# Mutational analysis of a minibinder against a cyclic nucleotide-binding domain-containing protein

The target is a cyclic nucleotide-binding domain-containing protein from Hyphomicrobiales.

Target sequence: MTLEEDIDLFRQVPLLADFTDEQLRLLAFGSEDRVLAAGTVLFEAGDRGSTAYLVGSGRIELRSADDRQLLAMVKPGALIGETALMTETVCQNRAVAGEETEIVQIRRSLFRRILREYPDLAVRIYQSYADRLKGTIRDLNRVRDSLVAIDPEAGEPFTDSLGEDG

Starting binder sequence: EEEEEEEERERLRELLKEFDKIIEKLDKGLERFDDFLEDYIDNGDDDFEDFIEGLRLGARFMPDDPQDVIDDFSVAVERFRRRRRR

The two are predicted to dock like this:
């Protein structure tokens, strides 16, 4: 794939939506293109992750560790391993090319270097993660409140009276 | 019958304790995340490694799919409602 093709792929990724064209060009320049033959294993469950993979063509199958179950099919434009760009992770699934597949590899070190060069981008990414976490907390509290409605006395928040057994 | 109702109430209390533990962990993570962000904005590039460490810590509190966490708890609540069916 060409540099311009890589940039066009990056524009499809929600995480990369806050990147400027210049920042996408830097990301594409430092990224690595690979062609995987059908059946190639990209990673195993339990592998340490420091790389995200963007599918350019073909498809990647996410499978259970024992390879018995197809869990998801990753199509062109989708990014695998977004969390690996932020922190050390352990791959939860086995990833296999379902056909001849082109991918773009983005290393955590490259992603961090771009964030270092562009503080405003780093702030925007932080805020996006914080907003998502706030949303999760809000939704969990909503579910918790519905449980409290079943028995209001059991749901007394963070007081010793809630934790006291009769 | 009184024992059965008391047992269900105790199970509800345990489920609520698990909710509160997870929510508290997420709140603490968000608080640390906001603190690192504010420090970075105020102090600039000199704290970049601290900023990256804050991002790394924040990401550890982020589930891979937040909707899955919500769905798991929703299923637990619905299971409890079915047991307690009026």
């Amino acid at each position: 794939m060409t540099l311009e093709e890589d940039i066009d792929l990056f524009r499809q990724v929600p995480l990369l939506a806050d990147f400027t064209d210049e920042q996408l060009r830097l990301l594409a320049f430092g990224s690595e293109d690979r062609v995987l033959a059908a059946g190639t294993v990209l990673f195993e469950a339990g592998d340490r992750g420091s790389t995200a993979y963007l599918v350019g063509s073909g498809r990647i199958e996410l499978r259970s560790a024992d390879d018995r179950q197809l869990l998801a099919m990753v199509k062109p434009g989708a990014l695998i391993g977004e969390t690996a760009l932020m922190t050390e992770t352990v791959c939860q699934n086995r990833a296999v090319a379902g056909e001849e597949t082109e991918i773009v590899q983005i290393r955590r070190s490259l992603f961090r270097r771009i964030l270092r060069e562009y503080p405003d981008l780093a702030v925007r990414i932080y805020q996006s993660y914080a907003d998502r976490l706030k949303g999760t907390i809000r939704d969990l509290n909503r579910v918790r409140d519905s449980l409290v409605a079943i028995d209001p006395e059991a749901g007394e928040p963070f007081t010793d009276s809630l934790g006291e057994d009769g | 019958e009184e024992e059965e109702e008391e047992e269900e109430r105790e199970r509800l209390r345990e489920l609520l304790k698990e909710f509160d533990k997870i929510i508290e962990k997420l709140d603490k993570g968000l608080e640390r995340f906001d603190d690192f962000l504010e420090d970075y904005i105020d102090n600039g590039d000199d704290d970049f490694e601290d900023f990256i460490e804050g991002l790394r810590l924040g990401a550890r509190f982020m589930p891979d799919d937040p909707q899955d966490v919500i769905d798991d708890f929703s299923v637990a609540v619905e299971r409890f409602r079915r047991r307690r069916r009026r």

All structures and binding effects described here are computational predictions, and none is an experimental measurement.

## Design 1

The mutations P66→T and F80→Y, both in binder helix 3, are predicted to be neutral. Neither this design nor the starting binder adopts a reliable position on the target, so their contacts cannot be compared. The starting binder remains the template, the best design so far and the one on which new mutations are made.

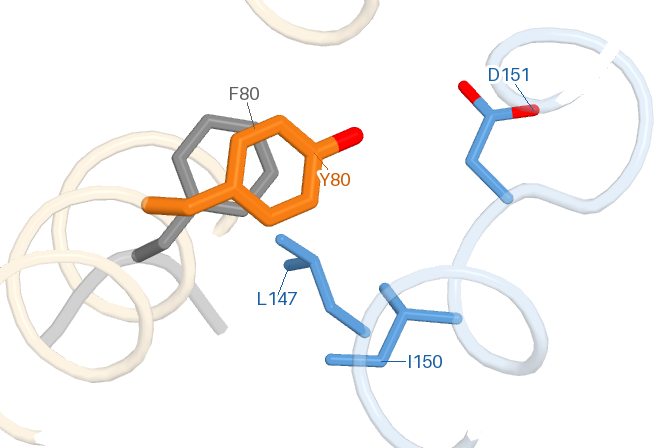
Binder mutation F80→Y with target L147, I150 and D151, showing the old side chain in gray, the new one in orange and target residues in blue. Each close-up shows one of several predicted models, with close polar atoms joined by dashes; only those that persist from model to model count as bonds in the text.

## Design 2

In binder helix 2, F48→W and L55→I are computed to make little difference. Both positions stay hydrophobic, one with a larger ring and one with different branching, and the binding mode remains unresolved. Neither mutation is kept.

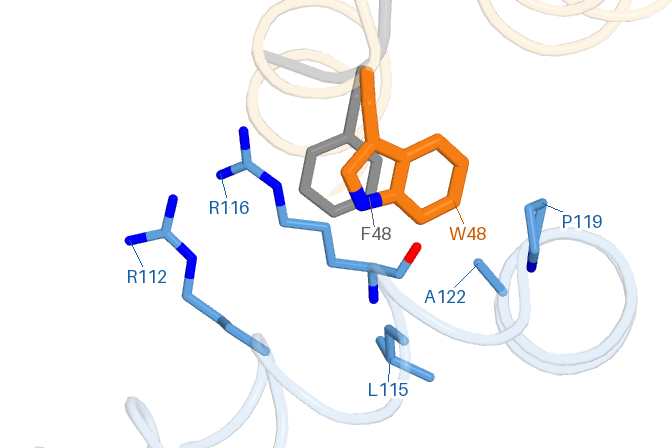
Binder mutation F48→W with target R112, L115 and R116.

## Design 3

L16→S in binder helix 1 and F73→S in helix 3 are predicted to be neutral. Two hydrophobic side chains become small and polar, but without a defined interface before or after, this says little about either position. The template is unchanged.

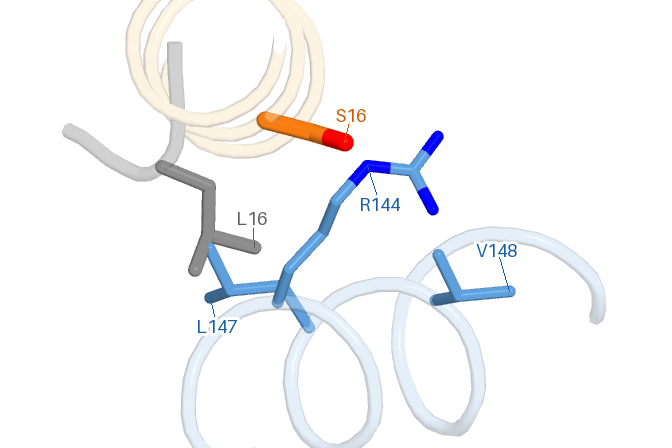
Binder mutation L16→S with target R144, L147 and V148, the old binder superimposed on the new pose.

## Design 4

G58→L in binder helix 2 and M62→L in the following loop are predicted to stabilize the complex greatly. A defined interface now appears: binder L58 lies against target Y126, Y129 and A130, and binder L62 against target Y129, R132 and L133.

The leucines probably suit this largely hydrophobic face of a target helix by covering its nonpolar surface, and replacing glycine may also steady helix 2. Their separate contributions are unknown. This design becomes the template.

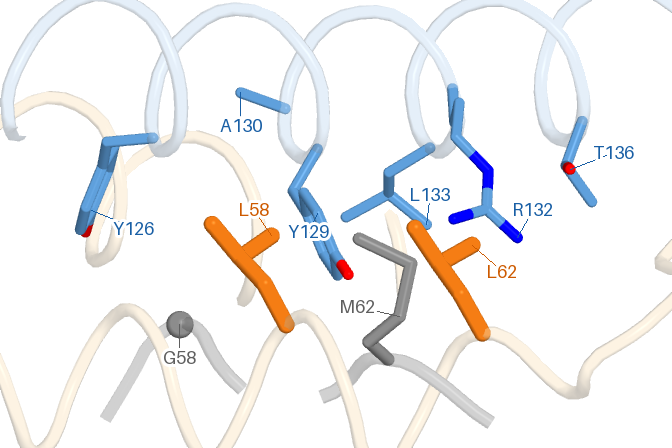
Binder mutations G58→L and M62→L with target Y126, Y129, A130, R132 and L133.

## Design 5

Combining E53→P in binder helix 2 with P66→L in helix 3 is predicted to be severely damaging. In the template, these residues only graze target T87 and T136, respectively, yet the new design loses its defined binding mode. Such marginal contacts do not explain the result, though a proline within helix 2 could distort its backbone. Design 4 remains the template.

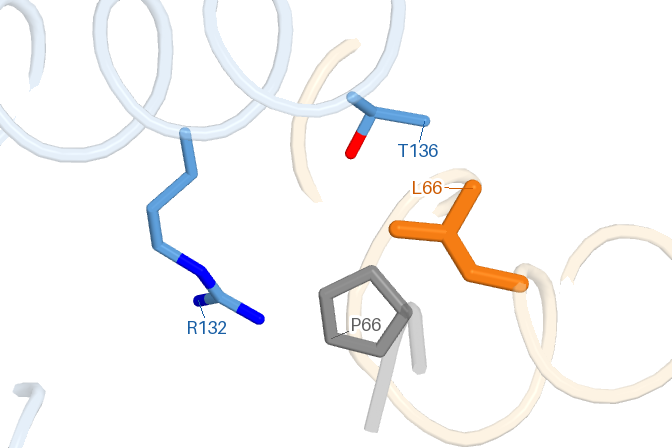
Binder mutation P66→L with target R132 and T136, the variant superimposed on the earlier design's pose.

## Design 6

I23→T in binder helix 1 and F51→K in helix 2 are computed to be highly unfavorable. Template I23 contacts target L140 and N141, and template F51 rests on target A122 and Y126. After mutation, the binder cannot be placed reliably. Threonine offers less nonpolar surface and lysine brings a charge to an uncharged patch, so either could be responsible. Both are discarded.

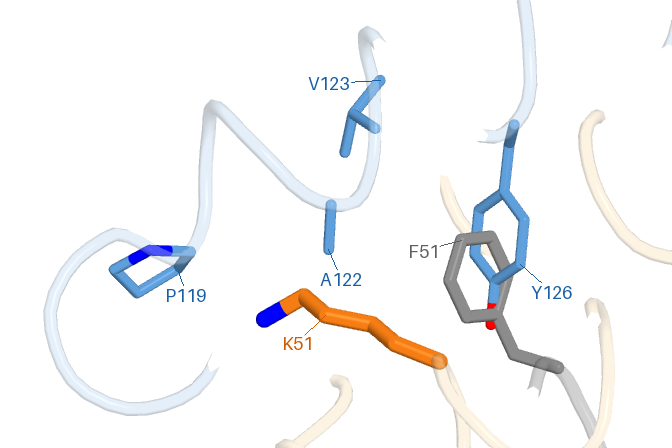
Binder mutation F51→K with target P119, A122, V123 and Y126.

## Design 7

The binder helix 1 mutations R13→V and L26→A are predicted to destabilize the complex strongly. Binder R13 touches target F158, whereas V13 has no persistent partner. Binder A26 still reaches target L133 and I137, but presumably fills the space less well than leucine. Binder L12, F19 and I23 also lose contact with target A154, R144 and N141, respectively, although binder L16 gains target R144. The template is retained.

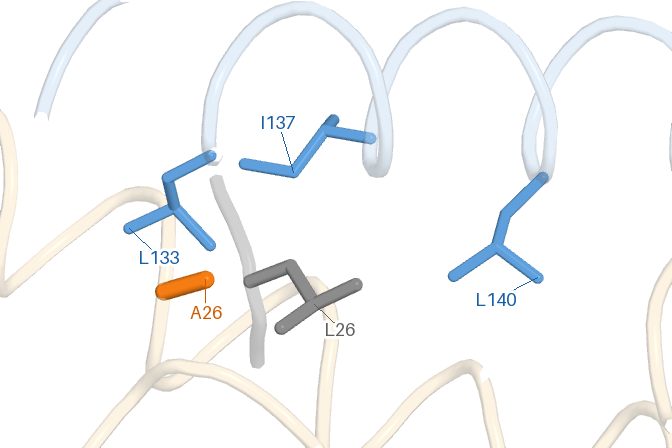
Binder mutation L26→A with target L133, I137 and L140.

## Design 8

R9→H, L16→I and K17→Y in binder helix 1, with L58→R in helix 2, are predicted to be very damaging. Template R9 forms salt bridges with target D151 and E153, template L16 contacts target L147, V148 and A154, and template K17 has no lasting contact.

The new design has no well-defined interface. Plausible causes are the loss of a dependable positive charge at position 9 and the arrival of one at position 58, opposite target Y126, Y129 and A130. The design is not carried forward.

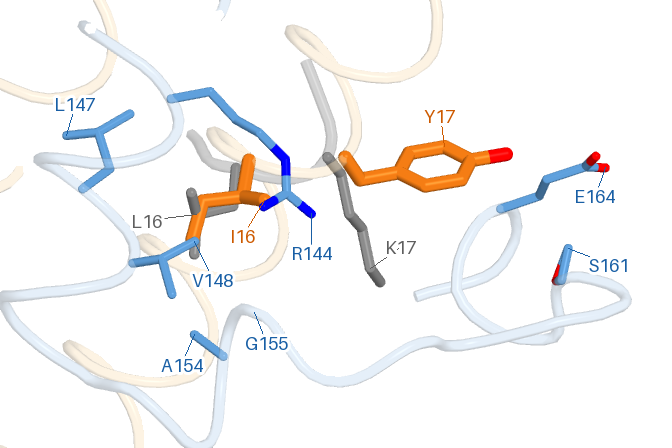
Binder mutations L16→I and K17→Y with target R144, L147, V148, A154 and G155.

## Design 9

Together, F19→W in binder helix 1, L58→F and R60→K in helix 2, and R81→D in helix 3 are computed to be strongly unfavorable. Template F19 sits against target L140, V143, R144 and L147, while template R81 contacts target I150 and template R60 only brushes target T83.

The binding mode becomes uncertain. Bulkier rings at positions 19 and 58 may crowd sites that are already filled, but the charge reversal at 81 could also contribute. Design 4 stays the template.

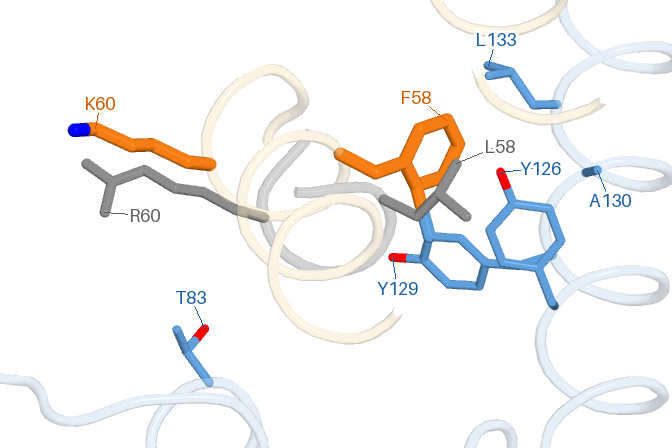
Binder mutations L58→F and R60→K with target T83, Y126, Y129, A130 and L133.

## Design 10

E49→M in binder helix 2 and L62→V in the loop are predicted to destabilize the complex markedly. The salt bridges from binder E49 to target R112 and R116 give way to a glancing contact with R116. The shorter binder V62 keeps target Y129 and L133 but no longer reaches R132.

Among other shifts, binder D45 loses its salt bridge to target R116, while binder D64 gains a hydrogen bond to target T83. Poorer charge pairing and reduced packing may both matter. Neither mutation is kept.

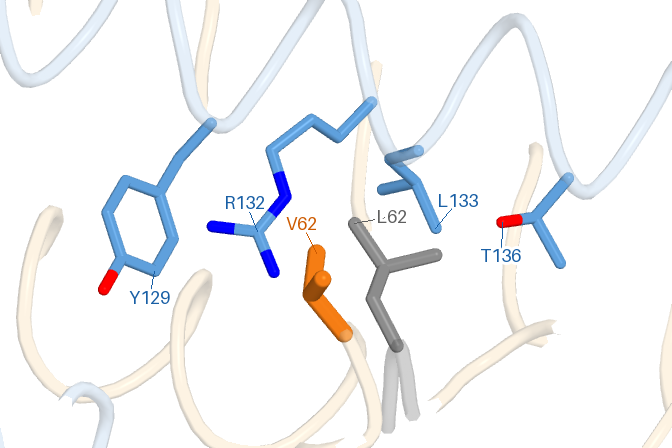
Binder mutation L62→V with target Y129, R132, L133 and T136.

## Design 11

F33→A in binder helix 1 and I52→M in helix 2 are predicted to be advantageous. Binder I52 contacts only target M86, whereas M52 also reaches target R112 and L115, presumably because it is longer and more flexible. Binder A33 gives up target L133 but preserves the packing and backbone hydrogen bond with target Y126.

Elsewhere, binder D27, F51 and F61 gain contacts, while binder L37, I41 and R56 lose some. Neither mutation can be credited alone, and both enter the new template.

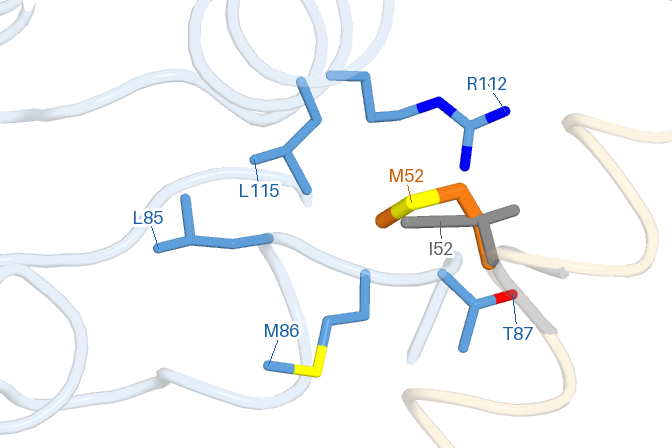
Binder mutation I52→M with target M86, R112 and L115.

## Design 12

The binder helix 1 mutations L16→I, F19→I, D27→E and L30→E are computed to be favorable. Binder I16 keeps target L147, V148 and A154 and adds G155. Binder I19 keeps target L140, V143 and R144 but releases L147, and binder E27 stays against target I137. Binder E30 trades target A130 and L133 for I137 while remaining beside target K134, whose charge may suit it.

Binder R56 also regains a hydrogen bond to target T87, and binder V77 reaches target S146. This design becomes the template. Its inclusion of L16→I suggests that the other mutations account for the outcome of design 8.

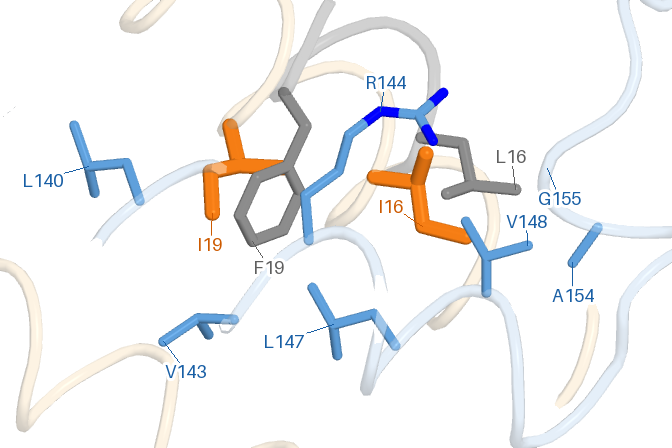
Binder mutations L16→I and F19→I with target L140, V143, R144, L147, V148, A154 and G155.

## Design 13

L12→R and A33→Y in binder helix 1, with L55→Y and A59→Y in helix 2, are predicted to be highly damaging. Binder R12 loses target A154 but forms a salt bridge with target D151. Binder Y33 gains target A130 and loses the backbone hydrogen bond to target Y126. Binder Y55 keeps its packing and adds hydrogen bonds to the target backbone at A122 and Y126, while binder Y59 exchanges target M86 for E82 and T83.

With so many gains, the contacts alone do not explain the outcome, although the added bulk may strain the fit. Design 12 remains the template.

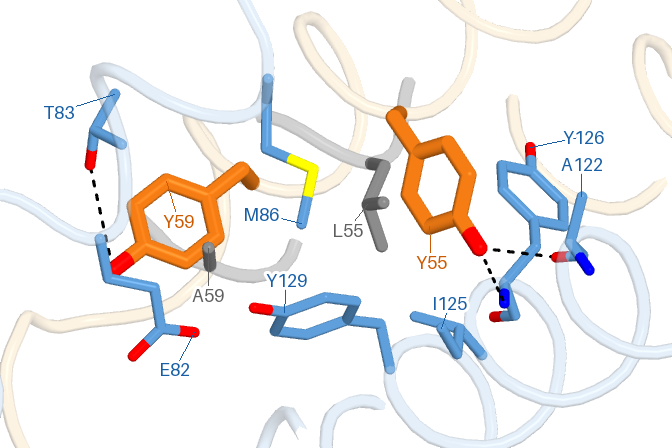
Binder mutations L55→Y and A59→Y with target E82, T83, M86, A122, Y126 and Y129.

## Design 14

In binder helix 2, R56→G and A59→S are predicted to be tolerated, with no clear gain. Binder R56 lies along target T83, M86 and T87 and hydrogen-bonds to T87, whereas glycine scarcely reaches them. Binder S59 retains target M86 and Y129 and adds hydrogen bonds to target E82 and T83, which may offset that loss. The template is unchanged.

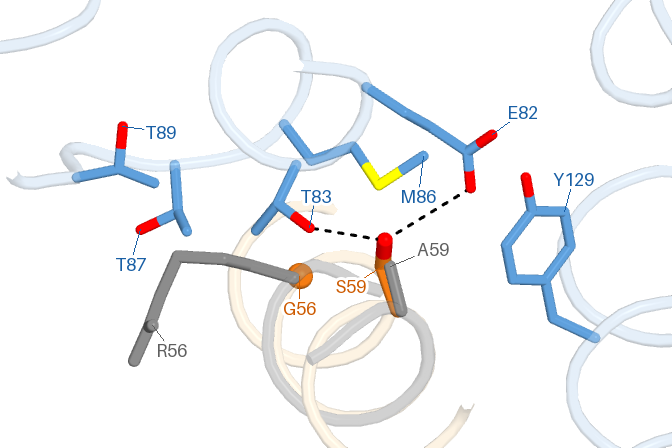
Binder mutations R56→G and A59→S with target E82, T83, M86, T87 and Y129.

## Design 15

L37→Y in binder helix 1 and R60→A in helix 2 are computed to be neutral. Tyrosine contacts target V123 and Y126 just as leucine does, and position 60 only skims target T83 with either side chain. The similar contacts fit the result, despite some rearrangement at binder I23, E30 and A33. Neither mutation is adopted.

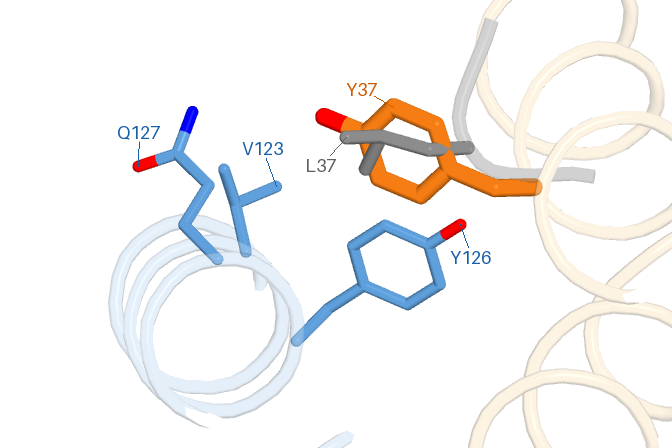
Binder mutation L37→Y with target V123, Y126 and Q127.

## Design 16

R9→E and E27→P, both in binder helix 1, are predicted to destabilize the complex severely. The salt bridge from binder R9 to target D151 is replaced by two neighboring negative charges, and binder P27 keeps only a faint contact with target I137. Binder L15, E30 and M52 lose contacts, although binder Y40, I41 and F73 gain some. Charge repulsion and helix distortion are both plausible causes. The template is retained.

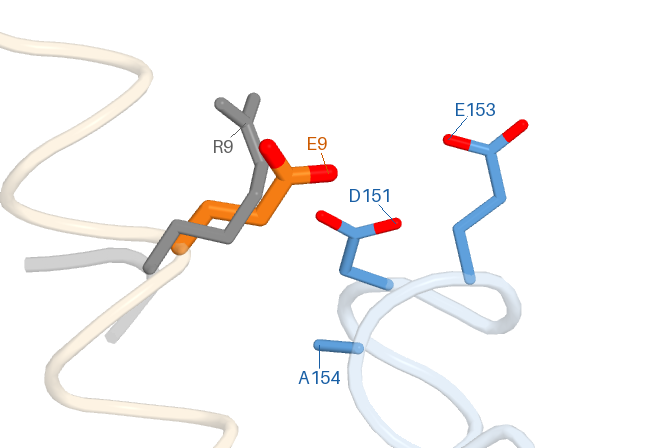
Binder mutation R9→E with target D151, E153 and A154.

## Design 17

Pairing L37→Y in binder helix 1 with G54→A in helix 2 is predicted to be tolerated, without clear benefit. Binder Y37 keeps target Y126 but loses V123, and the methyl group of binder A54 firms up a marginal contact with target Y126. The backbone hydrogen bond to that tyrosine passes from binder A33 to D34, and binder E30 gains a salt bridge to target K134. These exchanges appear to balance, and the template stays the same.

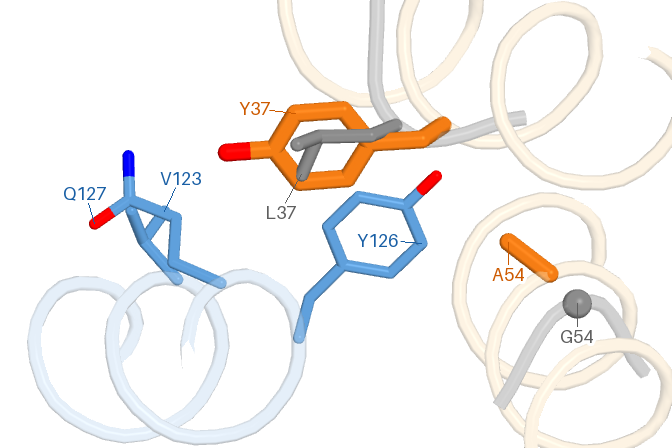
Binder mutations L37→Y and G54→A with target V123, Y126 and Q127.

## Design 18

I22→V in binder helix 1, with D45→E, E49→D and M52→P in helix 2, is computed to be very unfavorable. Position 22 stays in marginal contact with target L140. Position 45 loses its salt bridge to target R116, although binder D49 now pairs with both target R112 and R116.

Binder M52 nestles against target M86, F111, R112 and L115, whereas proline makes only glancing contacts, and nearby binder L55 and R56 lose interactions too. Disruption of helix 2 is a likely contributor, though it is not tested alone. These mutations are discarded.

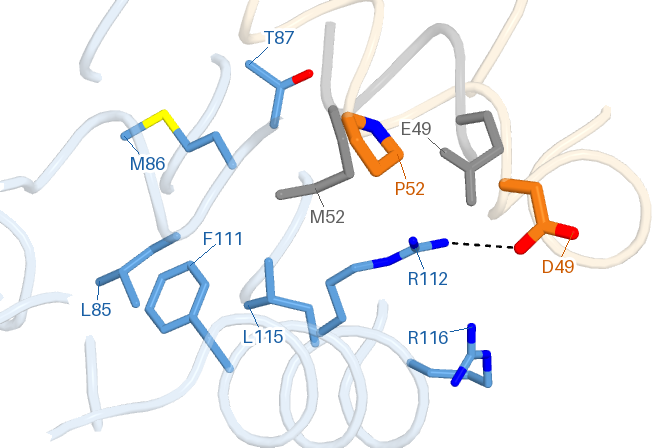
Binder mutations M52→P and E49→D with target M86, F111, R112, L115 and R116.

## Resulting design and target preferences

Design 12 is the best overall and is predicted to form a far more favorable complex than the starting binder, with a confidently modelled interface. It carries L16→I, F19→I, D27→E, L30→E, F33→A, I52→M, G58→L and M62→L.

Final binder sequence: EEEEEEEERERLRELIKEIDKIIEKLEKGEERADDFLEDYIDNGDDDFEDFMEGLRLLARFLPDDPQDVIDDFSVAVERFRRRRRR

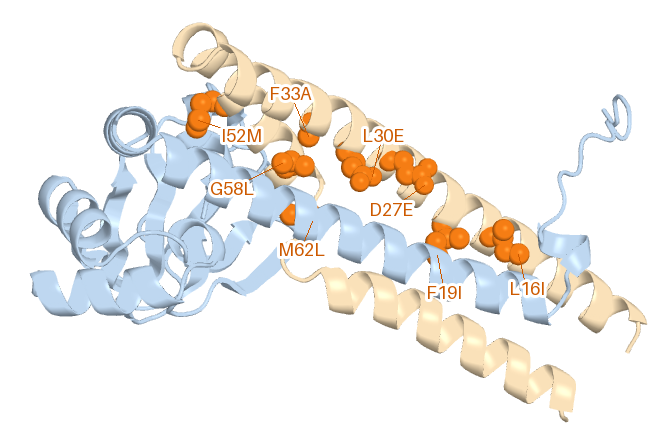
The whole final complex, with the target in pale blue, the binder in pale orange and side chains that differ from the start as orange spheres.

The predictions favor medium-sized hydrophobic side chains over target Y126, Y129, A130 and L133, above all the leucine pair at binder positions 58 and 62. Binder F48, F51, M52 and L55 extend this surface toward target M86, L115 and A122. Along helix 1, aliphatic binder L12, I16, I19, I23 and L26 cover the target from L133 to A154, with support from helix 3 residues I70, V77 and F80.

At the two ends of the interface, the predictions favor complementary charges: acidic binder residues at 45 and 49 opposite target R116 and R112, and arginines at 9 and 84 opposite target D151. Small residues suit binder positions 33 and 59, while positions 37, 54, 56 and 60 accept change in the combinations tried.

The predictions disfavor designs that put proline within the contacting helices at binder positions 27, 52 or 53, bring charge to 51 or 58, shorten the leucines at 26 or 62, remove the charge pairing at 9 or 49, or add several bulky rings to the interface. Each of these changes is tested alongside others, so its individual cost remains an inference.